# Mutations in a nanobody against a cupin domain protein

The starting design was a nanobody (VHH) modelled against an (S)-ureidoglycine aminohydrolase cupin domain-containing protein. It sat on the target mainly through CDR3, with CDR1 and CDR2 alongside. All structures and binding effects here came from a prediction model, so they are plausible estimates rather than measurements.

Target sequence: MPLERIRLDDDSSFTAPTPVGAPLGQPVAHACTAGHRNVPDGKGSTGVWECSPGQFRRQVMEAEYSYIVSGEGSFTPDDGETIEFRAGDALYFTANTQGTWTIRQAVRKTYLILG

Starting nanobody: QVQLQESGGGLVQAGGSLRLSCTTSGFTDGVFIMSWFRQAPGEEREFVGAIHSVSDRTDYADSVEGRFTISRDNAKNTFYLQMNSLKTEDTAVYYCARDGDDPYFTTDPEFFPVWGQGTQVTVSS

The two are predicted to dock like this:
Amino acid sequence: MPLERIRLDDDSSFTAPTPVGAPLGQPVAHACTAGHRNVPDGKGSTGVWECSPGQFRRQVMEAEYSYIVSGEGSFTPDDGETIEFRAGDALYFTANTQGTWTIRQAVRKTYLILG
Amino acid sequence: QVQLQESGGGLVQAGGSLRLSCTTSGFTDGVFIMSWFRQAPGEEREFVGAIHSVSDRTDYADSVEGRFTISRDNAKNTFYLQMNSLKTEDTAVYYCARDGDDPYFTTDPEFFPVWGQGTQVTVSS
Repeated sequence: MPLERIRLDDDSSFTAPTPVGAPLGQPVAHACTAGHRNVPDGKGSTGVWECSPGQFRRQVMEAEYSYIVSGEGSFTPDDGETIEFRAGDALYFTANTQGTWTIRQAVRKTYLILG
Repeated sequence: QVQLQESGGGLVQAGGSLRLSCTTSGFTDGVFIMSWFRQAPGEEREFVGAIHSVSDRTDYADSVEGRFTISRDNAKNTFYLQMNSLKTEDTAVYYCARDGDDPYFTTDPEFFPVWGQGTQVTVSS
């Protein structure tokens, strides 16, 4: 089976940024992706996500493991304490996590969403 | 700016079919979810179904599973909702909506920044 490589540092492969769905105030964060693909047998997806500064609400319905390539911010679950993160950190979301992203420096992360 | 326009609504007898269209403009390629929602009089908007822009994976509300099908025509920047075996409880204003360039699936209308103006579907007994 061929190995698939995902370049984490290829700026030219990202889609055009679009505004996030539930912004809180200004600036409105914009997101884009690179290399999104389903994993075999419909059991998840992987790729690279980039998001400009801003605060916004987000629901993470499926479990996710991700690695922060660059940038920094925080995530505040509706029912938990704020988690700060920066480049070099990994984040693990259990399914059905809902809360607020605060992006202070544009974040790039690679993700594995477990379907 | 992305803009969405629905069309194809109308009056149909129970058991009939309609196809709704959602035409997009200002649109760039990306990873997004295109969803159909509906709102009956006096009710909240409810999720109908969705299609993922890259994989063409579709997901449907239980109430429409097996009767409704979402498809797309990328050459025309148009998404379709084929509604078969219509019931009077399907009467609603139908909306298409698009999330941001975002790999996350959601069924909550709060998380969709872009909406069409809606098209009325009325199913008579």

Numbering runs sequentially along each chain, not by an antibody scheme. In CDR3, P103 and Y104 lay against target I113, F105 rested on target M61, and D102 and E110 formed salt bridges with target R58 and R57, respectively. Binder V31, H52 and V54 gathered around target H36.

1. H52S in CDR2 and D101N in CDR3 together left predicted affinity about the same. The serine lost histidine's hydrogen bond and packing with target H36. The asparagine kept a hydrogen bond to target T15 but traded those to T33 and T18 for one to the A16 backbone and packing on T18. Neither mutation was kept.

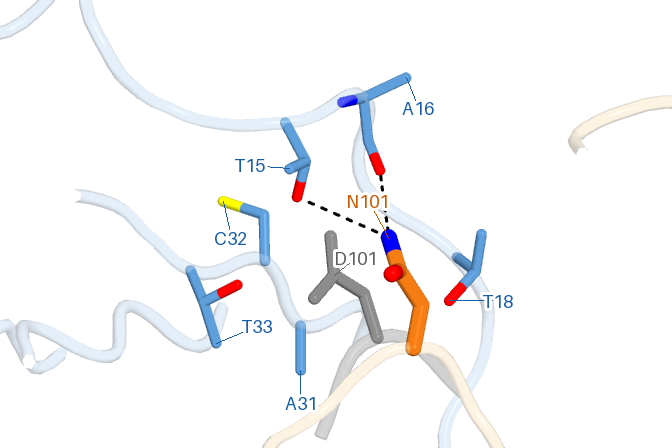
D101N near target T15, A16, T18 and T33, with the old side chain gray, the new one orange and target residues blue. The close-ups each come from a single predicted structure, whose polar contacts are dashed; some don't hold up in repeat predictions, and the text doesn't count them.

2. F111I in CDR3 was predicted to bind more weakly and was dropped. The phenylalanine had lain across target A22, R57, R58 and Q59, a surface that a flat ring may cover better than a branched side chain. The variant could not be placed reliably, so this explanation is tentative.

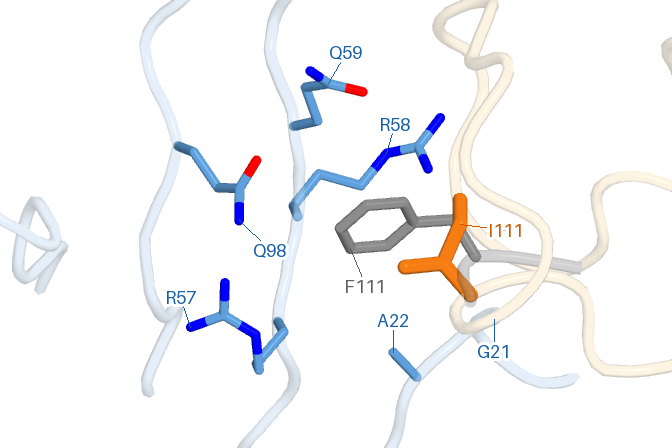
F111I laid onto the parent's pose, near target A22, R57, R58 and Q59.

3. H52S alone made little difference to the calculation, and the parent stayed. Its contacts with target H36 disappeared, as did hydrogen bonds from binder S55 and T106 to target N38 and Q59, while binder D102 gained packing on target W49. The histidine appeared dispensable.

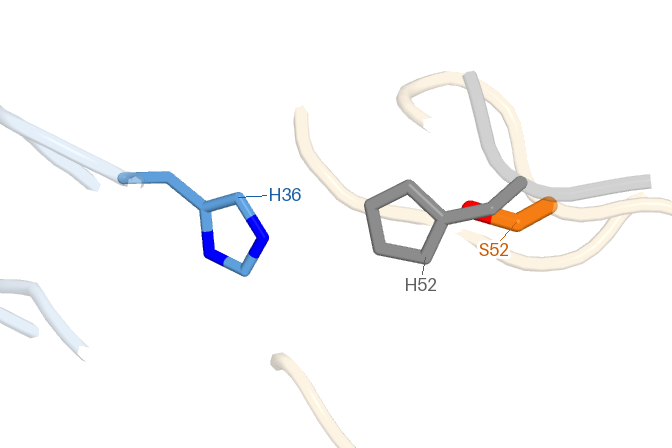
H52S beside target H36.

4. F105Y in CDR3 was neither favored nor disfavored, and was not adopted. Both rings rested on target M61, and the added hydroxyl found no partner there. Binder S55 again lost its hydrogen bond to target N38.

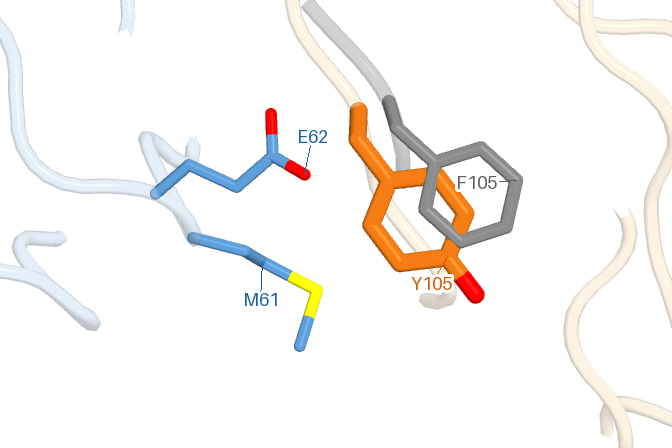
F105Y beside target M61 and E62.

5. With I33V in CDR1 and F105W in CDR3, the nanobody was predicted to bind more tightly and became the parent. Tryptophan kept the contact with target M61 and added packing and a hydrogen bond with E62, as its larger ring and NH group allow. Binder R57 gained a hydrogen bond to the target K43 backbone, while binder H52 stopped packing against target H36. Binder position 33 made no lasting target contact in either form, making W105 the likelier contributor, but the two mutations were not separated.

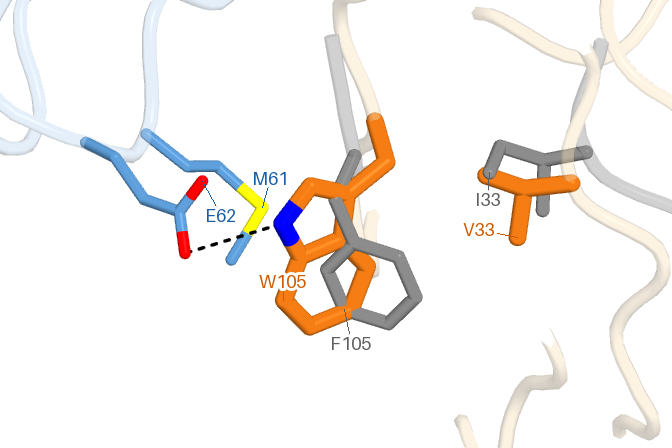
F105W and I33V, with target M61 and E62.

6. W105A lowered predicted affinity and was discarded. Alanine only grazed target Q59 and M61, losing tryptophan's hold on E62. Binder R57 also lost its salt bridge to target E62 and its hydrogen bond to target K43, suggesting that a large side chain at 105 supported neighboring contacts too.

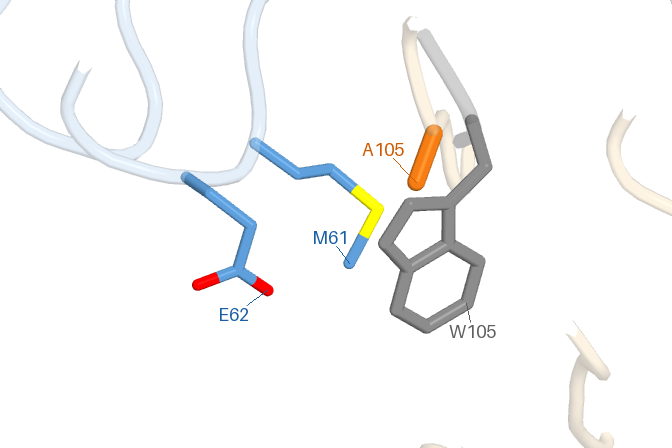
W105A beside target M61 and E62.

7. P103N in CDR3 was disfavored by the calculation, so proline stayed. It had nestled against target W49, Y111 and I113, whereas asparagine lay against target H36 and hydrogen-bonded to it. That polar contact apparently did not make up for leaving the hydrophobic patch.

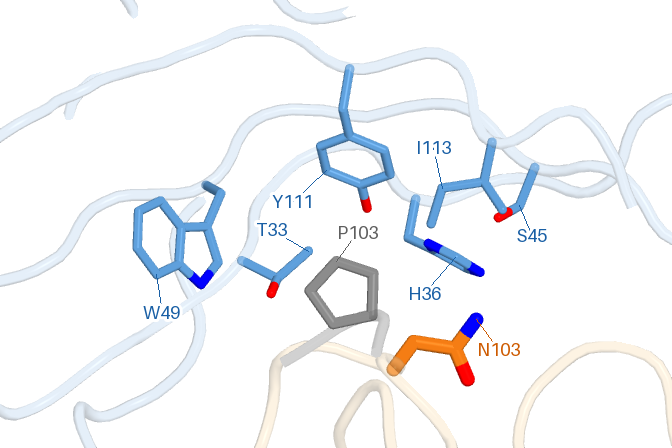
P103N among target H36, W49, Y111 and I113.

8. For P103Y, predicted affinity was lower than the parent's, and the variant was set aside. Tyrosine retained proline's packing partners and hydrogen-bonded to target E64 and K109. However, binder Y104 lost its contacts with target E64 and I113, so the adjacent tyrosines probably competed for the same space.

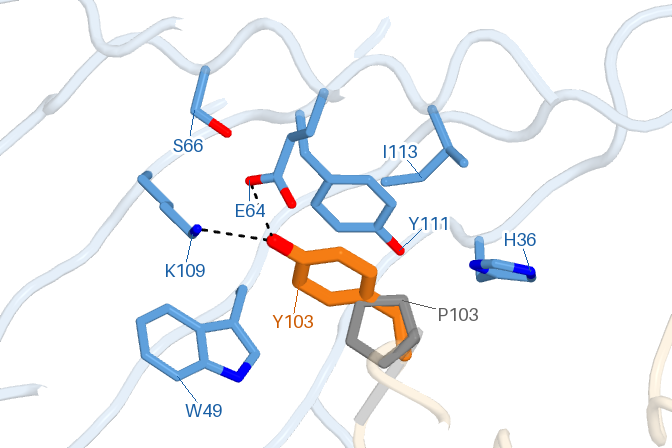
P103Y among target W49, E64, K109, Y111 and I113.

9. D101G with W105F was predicted to bind about as well as the parent, which was retained. Glycine gave up aspartate's hydrogen bonds and only brushed target T18 and A31, while phenylalanine kept target M61 but lost E62. A new backbone hydrogen bond from binder G100 to target T18, and packing of binder Y104 on target R58, may have compensated.

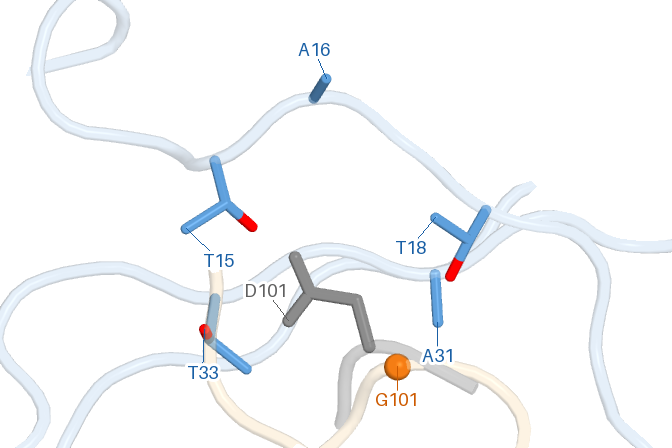
D101G near target T15, T18, A31 and T33.

10. Y104G in CDR3 left predicted affinity essentially unchanged and was not carried forward. Removing the ring cost packing on target W49, E64 and I113 and hydrogen bonds to E64 and K109. In exchange, the glycine backbone hydrogen-bonded to target R58, which also gained a salt bridge with binder D99. The loop seemed able to rearrange its contacts and do without the ring.

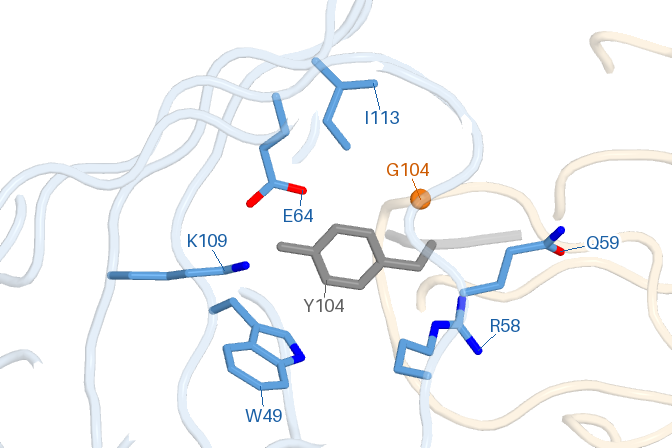
Y104G among target W49, R58, E64, K109 and I113.

11. P103L was strongly disfavored by the calculation and was rejected. No dependable pose emerged, so contacts could not explain the loss. Since polar, aromatic and aliphatic replacements all fared worse, proline's compact shape and rigid backbone probably mattered for fitting against target W49, Y111 and I113.

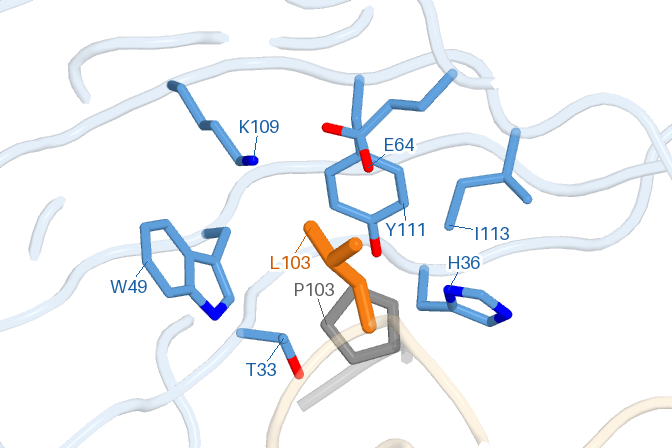
P103L with target W49, Y111 and I113.

12. D101N, this time alone, raised predicted affinity and entered the parent. The neutral amide packed against target T15 and T18 and hydrogen-bonded to the A16 backbone, while the residue's own backbone bonded to target T18 and T33. Unlike aspartate, which had bonded to T15 and T33 through its side chain, asparagine can also donate hydrogen bonds, which may suit this target loop. It had brought no gain alongside H52S in variant 1, so the benefit seemed to depend on context.

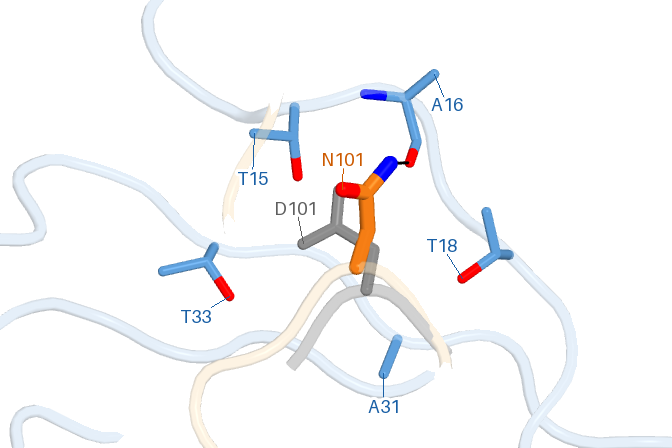
D101N near target T15, A16, T18 and T33.

13. D102Q and W105F, both in CDR3, were together predicted to bind far more weakly, and neither was kept. Aspartate had formed a salt bridge with target R58 and had packed and hydrogen-bonded with W49, whereas glutamine only rested on target A31. Phenylalanine again lost target E62. Because W105F was tolerated in variant 9, the missing charge is the likelier cause, though it was not tested alone.

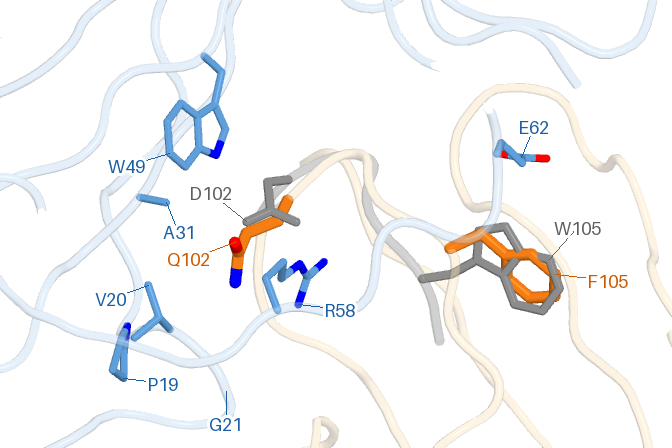
D102Q and W105F, with target A31, W49, R58 and E62.

14. W105S gave a much lower predicted affinity, so tryptophan remained. Serine still touched target M61 and hydrogen-bonded to E62, but no longer packed on E62. Binder R57 and N101 also lost packing on target K43 and T15, respectively. Taken with W105A, this suggested that a hydrogen bond could not replace a broad aromatic surface.

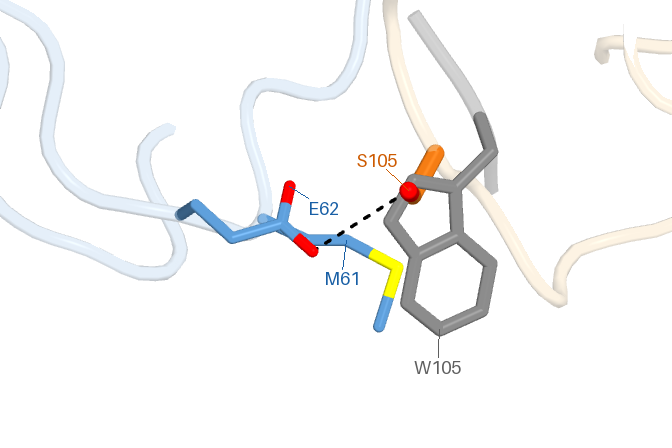
W105S beside target M61 and E62.

15. Y104N was favored by the calculation and became the parent. Asparagine gave up tyrosine's contacts with target W49 and K109 but kept the E64 hydrogen bond and I113 packing. It added packing on target V60 and E62, hydrogen bonds to the M61 and E62 backbone, and a bond from its own backbone to target R58. Binder N101 meanwhile lost its contacts with target T15 and A16. Glycine had also reached R58 without a gain, so the amide's fit against the target loop probably made the difference.

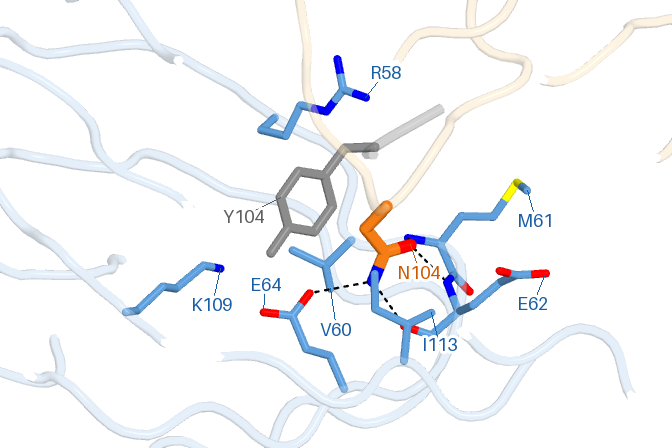
Y104N among target R58, V60, M61, E62 and E64.

16. T107R in CDR3 was predicted to bind more weakly and was not kept. Arginine preserved threonine's packing on target M61 and added a backbone hydrogen bond to target Q59. Binder R57 lost its hydrogen bond and packing with target K43, but also escaped that residue's like charge. These mixed changes did not clearly explain the result.

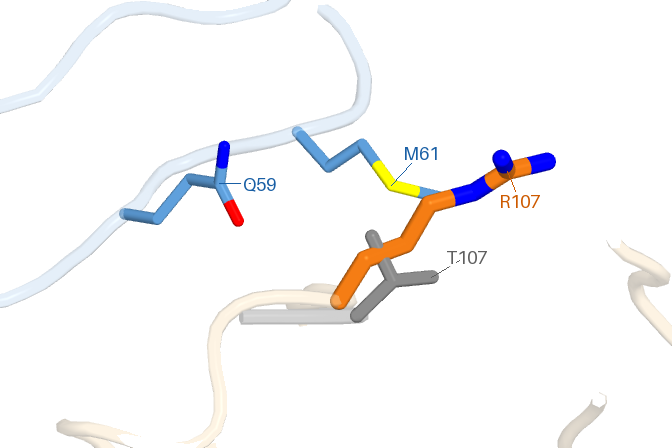
T107R beside target Q59 and M61.

The best design was variant 15, carrying I33V, D101N, Y104N and F105W. It was predicted to bind far more tightly than the starting nanobody, with moderate confidence in the modelled interface.

Final nanobody: QVQLQESGGGLVQAGGSLRLSCTTSGFTDGVFVMSWFRQAPGEEREFVGAIHSVSDRTDYADSVEGRFTISRDNAKNTFYLQMNSLKTEDTAVYYCARDGNDPNWTTDPEFFPVWGQGTQVTVSS

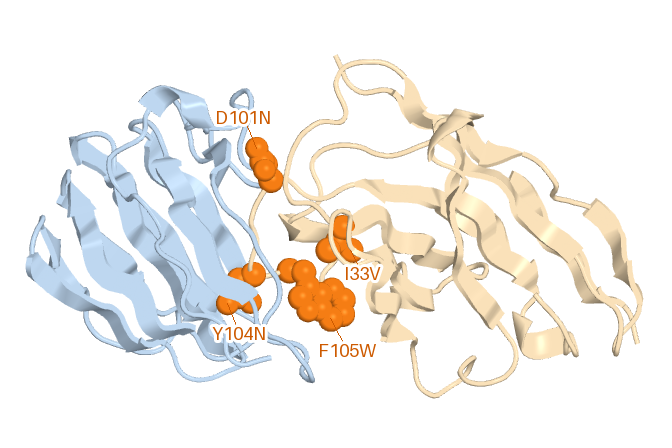
The final complex, with the target pale blue, the binder pale orange and side chains that differ from the start as orange spheres.

Against this target, the predictions favored an interface carried by CDR3. They preferred proline at binder position 103, against target W49, Y111 and I113, and phenylalanine at 111, across target A22 and R57 to Q59. Position 105 needed an aromatic ring over target M61, with tryptophan also reaching E62. Asparagine was favored at 104, where it bonded to the target backbone, and, depending on context, at 101 beside target T18. An acidic residue at 102, facing target R58, appeared worth keeping. The calculations argued against replacing P103, exchanging F111 for isoleucine, putting a small side chain at 105 or placing arginine at 107.